# Fitting a helical minibinder to an N-acetyltransferase domain

A proline sits in a loop of our target, between a glutamate and a leucine, its ring offering a small, rigid, nonpolar surface. The target is an N-acetyltransferase domain-containing protein from Eubacteriales, and our binder has 78 residues. All the structures and binding effects we discuss are computed, not measured.

Target sequence: MQENLYEINSISYQIRIVKECDLDSLLLVKSDASIHADRFQQQNNGKAVYFGAFINNCAVGYVLLSLDNKEDVMPYTNQEKCADMIDLLVIEPLRNYGIGTRLSLVCEKYCKEAAIPYLGLDVNPTDNSAAKRLYERLGYHAVGELHLDGVYEYTDEQGNQGKYEDCCIDMIKRV

Starting binder: RRRDRRDRRRSALERELEAEVEEAYEKLMEALRRNRKRRADGDDDDDDDADEYLFAIIAQYLSAMLQLIRILRERREE

The two are predicted to dock like this:
């Protein structure tokens, strides 16, 4: 029984906890070394578990499972602990092959084994409605109100400034 | 000069890796396109050779990209 080895369309990949030697490889998924170093430090401090999906030790996806309580959802969990899935990402060529789903299921399994009753995430229901529907099929449900998750400024090709507001809804599941 | 020859060799290596990455990316995208078409057509025949080829192309692309990332990071740190 190989708990960490998975296949999609005959592509073999592994999901496992990120090690220090994996940090360069994570740049294949998101080219921000400081974020990966910070997340690895959170893991070393017992605050999170950083899961990666790997093909021959090359990262193709990841998710940060934060073990700090997801405070915004406490009214909806009867004050029971809720872990948080943060920044689940898979490289574009391998999207829609179920790797992201498998990453979330590994997080659920970890929560069960650690006796953490709830698992949650944030999703932008307008800009990422497909992800919201997928999580609903996986047993998550939306709670609370839309909230502003971030405001991002950008400059277009003509030099005009603009703003993007990332409005999200919390979703939770009893695992 | 030795420094100039080393710089030329390093630049040539970077160019070779960039070309390797570009070639591997093109092969990867074609392999993924063929795989999606195979699924869409309902052809679920056991095709171990096609699966092995797809895996090999993905692995080749990822390895080339990782090597390039490491070289570029080393340049920045120096």
């Amino acid at each position: 029984m190989q708990e960490n080895l998975y296949e999609i369309n005959s592509i073999s990949y592994q999901i496992r906890i990120v090690k220090e030697c994996d940090l360069d490889s994570l740049l294949l998924v998101k080219s921000d070394a400081s974020i990966h170093a910070d997340r690895f430090q959170q893991q070393n401090n017992g605050k999170a578990v950083y899961f990666g999906a790997f093909i021959n030790n090359c990262a193709v996806g990841y998710v940060l499972l934060s073990l700090d309580n997801k405070e915004d959802v406490m009214p909806y969990t009867n004050q029971e602990k809720c872990a948080d899935m943060i920044d689940l990402l898979v490289i574009e060529p391998l999207r829609n092959y179920g790797i992201g789903t498998r990453l979330s299921l590994v997080c659920e399994k970890y929560c069960k084994e650690a006796a953490i009753p709830y698992l949650g995430l944030d999703v932008n229901p307008t800009d990422n409605s497909a992800a919201k529907r997928l999580y609903e099929r996986l047993g998550y449900h939306a709670v609370g109100e839309l909230h502003l998750d971030g405001v991002y400024e950008y400059t277009d090709e003509q030099g005009n400034q603009g703003k993007y507001e990332d409005c999200c809804i919390d979703m939770i599941k009893r695992v | 000069r030795r420094r100039d020859r080393r710089d030329r060799r390093r630049s040539a290596l970077e160019r070779e890796l960039e070309a390797e990455v570009e070639e591997a990316y093109e092969k990867l995208m074609e392999a993924l396109r063929r795989n999606r078409k195979r699924r869409a057509d309902g052809d679920d025949d056991d095709d171990d050779d096609a699966d092995e080829y797809l895996f090999a192309i993905i692995a080749q692309y990822l390895s080339a990209m990782l090597q390039l990332i490491r070289i570029l990071r080393e340049r920045r740190e120096e």

At the outset, the binder's first helix rests Leu28 and Leu32 on that proline, Pro93. Its second helix runs from target Ile11 and Ile55, past target Leu28, to target Asp24, which forms salt bridges with binder Arg70 and Arg73. Each design is made from, and compared with, the best so far, which we call the reference.

## 1. R39H+F55Q

R39H+F55Q is predicted to bind much more tightly. In the first helix, binder His39 settles against target Asn9, which arginine only grazed. In the second, Gln55 gives up phenylalanine's packing on target Ile11 and Ile55.

The binder also shifts: its Tyr25 now hydrogen-bonds to target Glu92 and lies against Pro93, while its Leu32 reaches target Leu94. This new seating may explain the gain, though we cannot credit either replacement alone. This design becomes the reference.

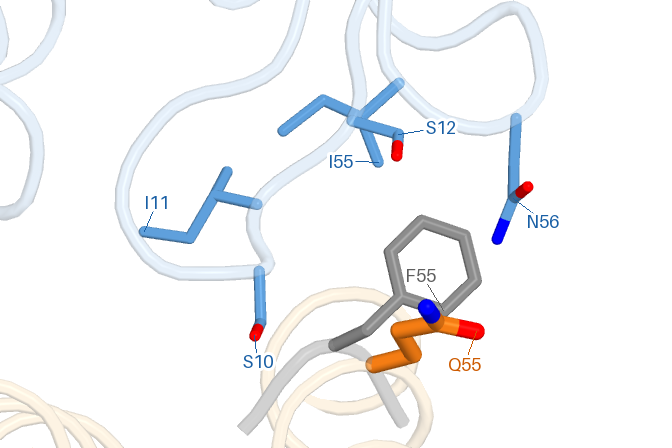
F55Q, with the old side chain gray, the new one orange, and target residues including Ser10, Ile11 and Ile55 blue. Throughout, dashed lines are the polar contacts of just the one model drawn; the text follows the consensus of the predictions, so the two can differ.

## 2. Y25T+L54Q+L62F+M65L

Y25T+L54Q+L62F+M65L is predicted to weaken binding greatly. No reliable pose emerges, so we reason from the old contacts. Threonine probably lacks the reach of binder Tyr25, glutamine puts a polar group by target Ile11, and phenylalanine may crowd target Leu28, Cys58 and Val60.

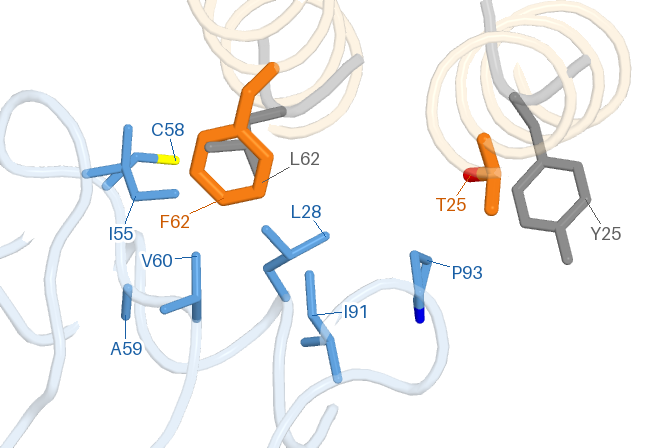
L62F and Y25T, with target Leu28, Cys58, Val60 and Pro93.

## 3. M29Q+I69L

With M29Q+I69L, the design is predicted to bind more weakly. Binder Met29 lies against target Pro93, whereas the more polar glutamine only brushes it. Binder Leu69 keeps isoleucine's contacts with target Leu27 and Leu28, so poorer coverage of the proline is the more visible explanation.

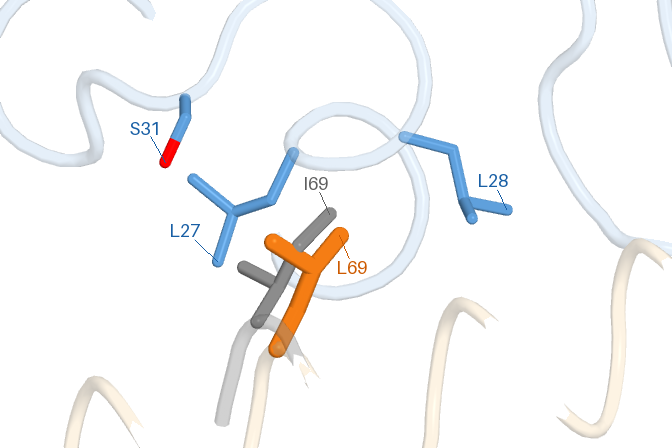
I69L beside target Leu27, Leu28 and Ser31.

## 4. Y25D+L54F+L66A+R70H

Much weaker binding is predicted for Y25D+L54F+L66A+R70H, and its placement is uncertain. Aspartate could repel target Glu92, alanine shortens the side chain covering target Ser25 and Leu28, and mostly neutral histidine is a poor substitute for arginine opposite target Asp24.

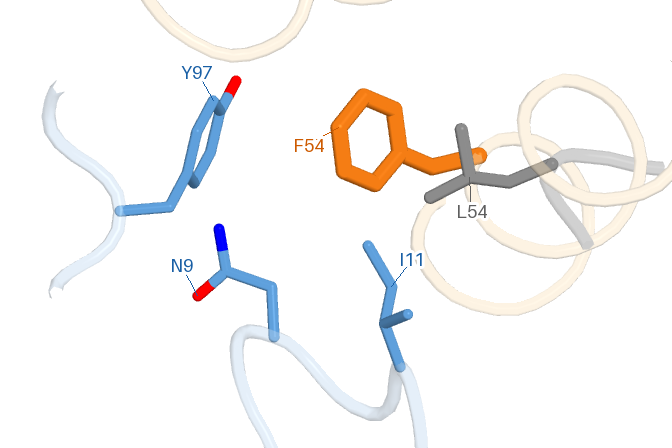
L54F near target Asn9, Ile11 and Tyr97.

## 5. H39R+A59I+M65Y+I69L

H39R+A59I+M65Y+I69L is predicted to weaken binding. Locally, little looks amiss: binder Arg39 adds a hydrogen bond to target Ser10, binder Ile59 reaches target Ile55 and Asn56, and binder positions 65 and 69 keep their partners. However, binder Asn35 loses its hydrogen bond to the backbone of target Asn9, and binder Asp51 approaches the similarly charged target Glu7. Those changes might outweigh the additions.

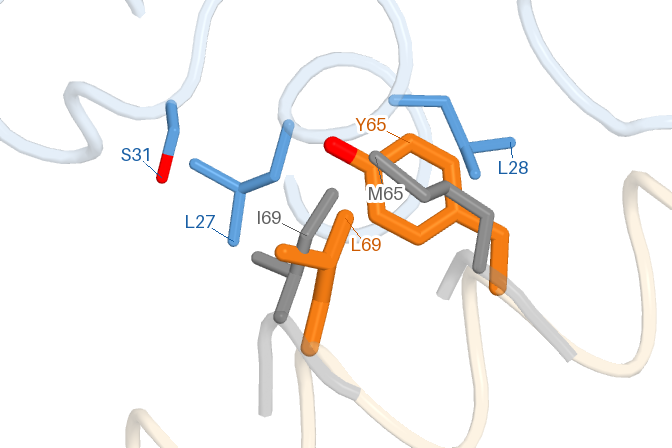
I69L and M65Y beside target Leu27, Leu28 and Ser31.

## 6. Y25R+L54K+L62P+R70Y

The design carrying Y25R+L54K+L62P+R70Y is predicted to bind far more weakly. Without a dependable pose, we have only chemical suspicions. Proline tends to break helices, and here it replaces binder Leu62 in the middle of the second helix's contact face. Lysine also brings charge to nonpolar target Ile11, and tyrosine cannot form a salt bridge with target Asp24.

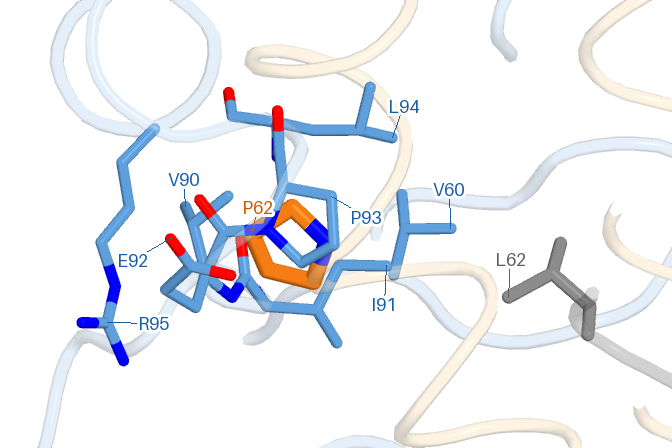
L62P laid onto the reference pose, near target Val60, Ile91 and Pro93.

## 7. Y25Q+H39L

Y25Q+H39L is predicted to weaken binding sharply. Binder Leu39 still touches target Asn9, but binder Gln25 has no lasting contact with the target. Tyrosine offers both a ring for target Pro93 and a hydroxyl for Glu92, and losing that pairing is a plausible cause, although H39L may contribute.

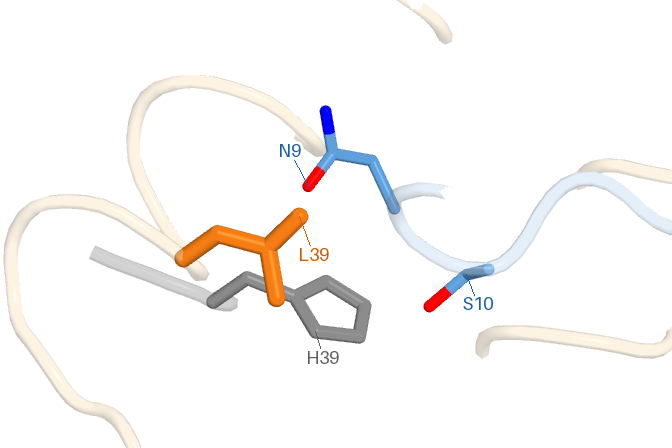
H39L beside target Asn9 and Ser10.

## 8. H39R+L66A

For H39R+L66A, the prediction is much weaker binding. Binder Leu66 covers target Ser25 and Leu28, while alanine scarcely reaches the latter. One helical turn away, binder Arg70 loses its salt bridge to target Asp24. Binder Arg39 again hydrogen-bonds to target Ser10, apparently without making up for those losses.

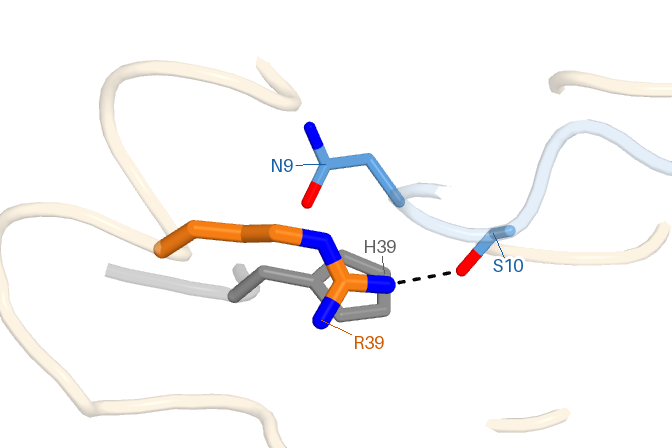
H39R beside target Asn9 and Ser10.

## 9. Y25R+D51T

Y25R+D51T is predicted to bind more weakly. You might expect binder Arg25 to pair with target Glu92, but it finds no stable partner, suggesting that opposite charge cannot stand in for the ring. In the second helix, position 51 trades its hydrogen bond with target Ser10 for one with Glu7, so the effects are entangled.

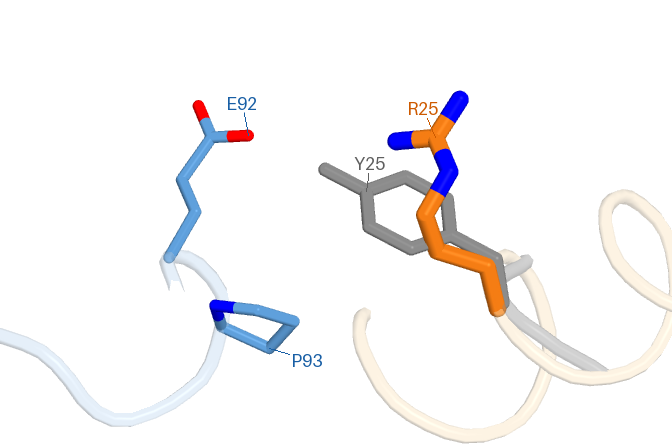
Y25R near target Glu92 and Pro93.

## 10. M29K+L54W+L66E+R73K

Together, M29K+L54W+L66E+R73K are predicted to weaken binding severely. The binder has no trustworthy placement. Charges replace the nonpolar side chains that met target Pro93 and Leu28, and burying them would probably be costly. Tryptophan may also be too bulky beside target Ile11.

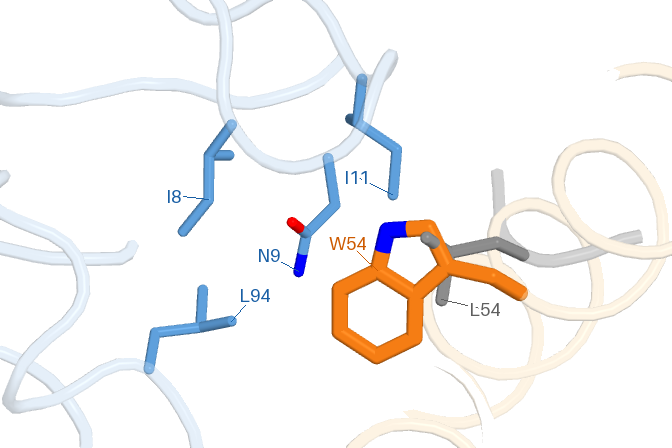
L54W among target Ile8, Asn9, Ile11 and Leu94.

## 11. Y25Q+K27R+M29E+N35K

Y25Q+K27R+M29E+N35K is predicted to bind much more weakly. Binder Gln25 again lets go of the proline loop, and binder Glu29 puts negative charge near target Glu92. Lysine at binder position 35 loses asparagine's hydrogen bond to the backbone of target Asn9. Any of these could matter, whereas binder position 27 has no persistent contact before or after.

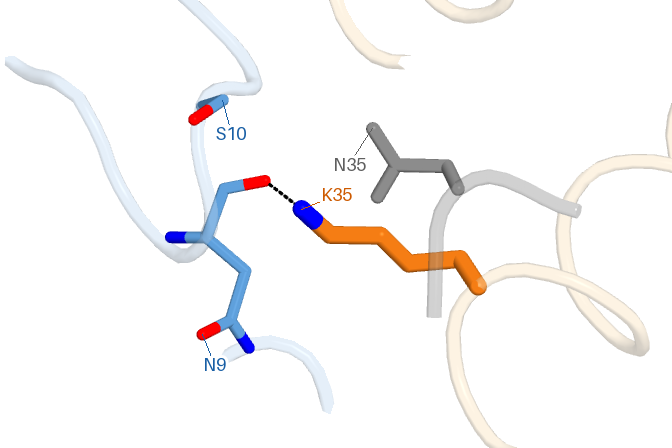
N35K near target Asn9 and Ser10.

## 12. D51H+L62I+L66Y+R70Q

With D51H+L62I+L66Y+R70Q, binding is predicted to be far weaker, and no convincing pose is found. Isoleucine and tyrosine may fit poorly where the binder's leucines met target Leu28. Glutamine removes the charge facing target Asp24, and histidine may disturb the hydrogen bond to target Ser10.

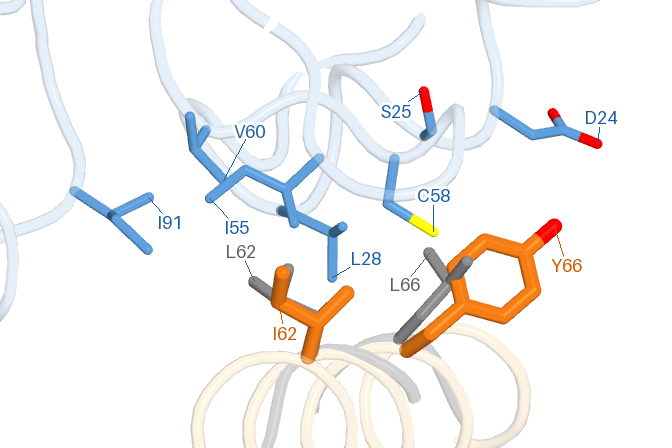
L62I and L66Y, with target Ser25, Leu28, Cys58 and Val60.

## 13. R36D+A59I+M65Y+L72V

R36D+A59I+M65Y+L72V is predicted to strengthen binding. Binder Asp36 hydrogen-bonds to target Tyr97, as arginine did, and the shorter side chain also nestles against it. Binder Ile59 meets target Asn56, which alanine hardly reached. Binder Tyr65 stays on target Leu28, and binder Val72 remains off the interface. Elsewhere, binder His39 and Gln55 gain hydrogen bonds to target Ser10 and the Ser12 backbone, respectively.

A59I and M65Y also appear in design 5, so their companions seem to matter. R36D is a candidate, but nothing isolates it. All four replacements carry forward into the new reference.

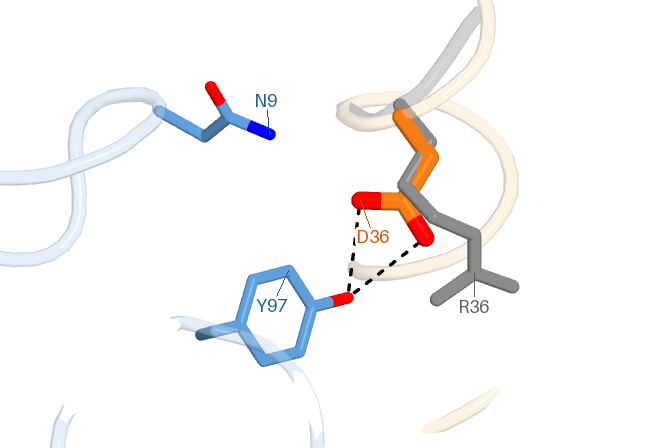
R36D with target Asn9 and Tyr97.

## 14. S11T+R73K

S11T+R73K is predicted to leave binding about the same. Binder position 11 makes no sustained contact either way. Binder Lys73 exchanges arginine's packing on target Leu27 for a salt bridge with Asp24, perhaps an even trade. We keep the reference.

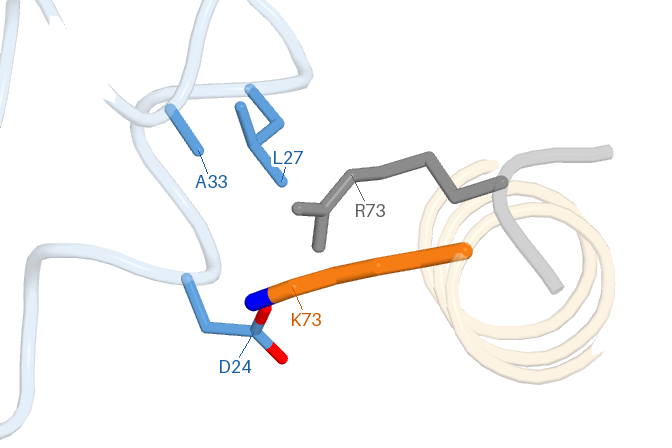
R73K near target Asp24, Leu27 and Ala33.

## 15. L32V+L54M+L62M+R70Q

L32V+L54M+L62M+R70Q is predicted to bind far more weakly. The replacements look mild, yet the pose is unresolved. Valine may be too short to span target Pro93, Leu94 and Tyr97 as binder Leu32 does. Flexible methionine may fit target Ile55, Cys58 and Val60 less well than binder Leu62, and glutamine again removes the charge opposite target Asp24.

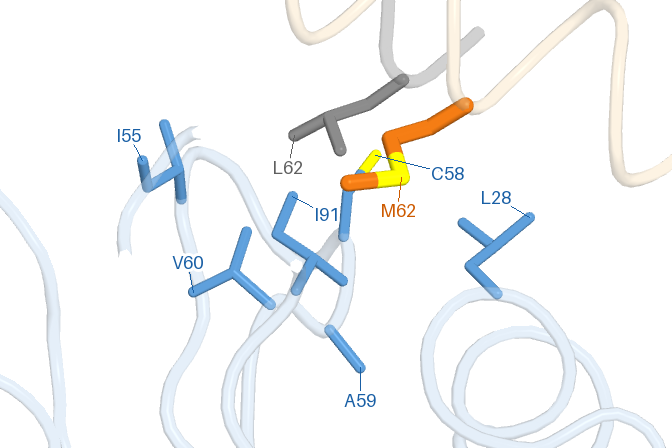
L62M among target Leu28, Ile55, Cys58 and Val60.

## What this target wants

The best overall is design 13, which carries R36D+R39H+F55Q+A59I+M65Y+L72V and is predicted to bind much more tightly than the start.

Its sequence: RRRDRRDRRRSALERELEAEVEEAYEKLMEALRRNDKRHADGDDDDDDDADEYLQAIIIQYLSAYLQLIRIVRERREE

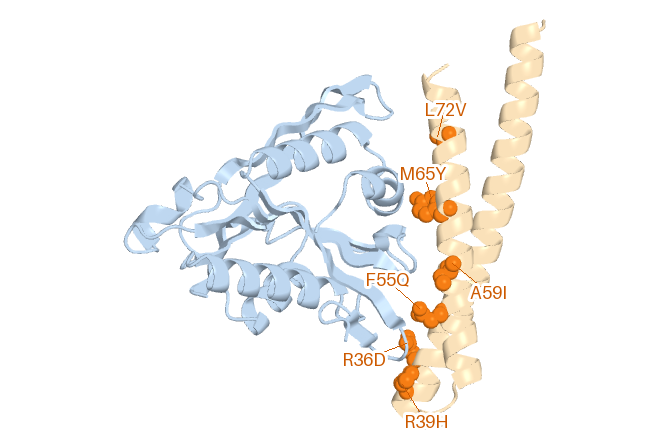
The whole final complex, with the target pale blue, the binder pale orange, and side chains that differ from the start as orange spheres.

The predictions favor nonpolar cover for target Pro93, supplied by binder Tyr25, Leu28, Met29, Leu32 and Tyr61, with Tyr25 also hydrogen-bonding to target Glu92. Every design replacing that tyrosine fares worse, though none replaces it alone.

Along the binder's second helix, they favor leucine at 62 for target Ile55, Cys58 and Val60, leucine at 66 and isoleucine at 69 for the helix bearing target Leu28, and arginine at 70 opposite target Asp24. Around target Asn9, Ser10, Ser12 and Tyr97, they favor hydrogen-bonding partners: binder Asn35, Asp36, His39, Asp51 and Gln55. Binder position 73 appears to accept either arginine or lysine.

Because replacements come in groups, the cautions are inferences. On the binder, the predictions argue against polar or charged replacements at 29, acids near target Glu92, shrinking Leu32 or Leu66, reshaping Leu54 or Leu62, and removing the positive charge at 70.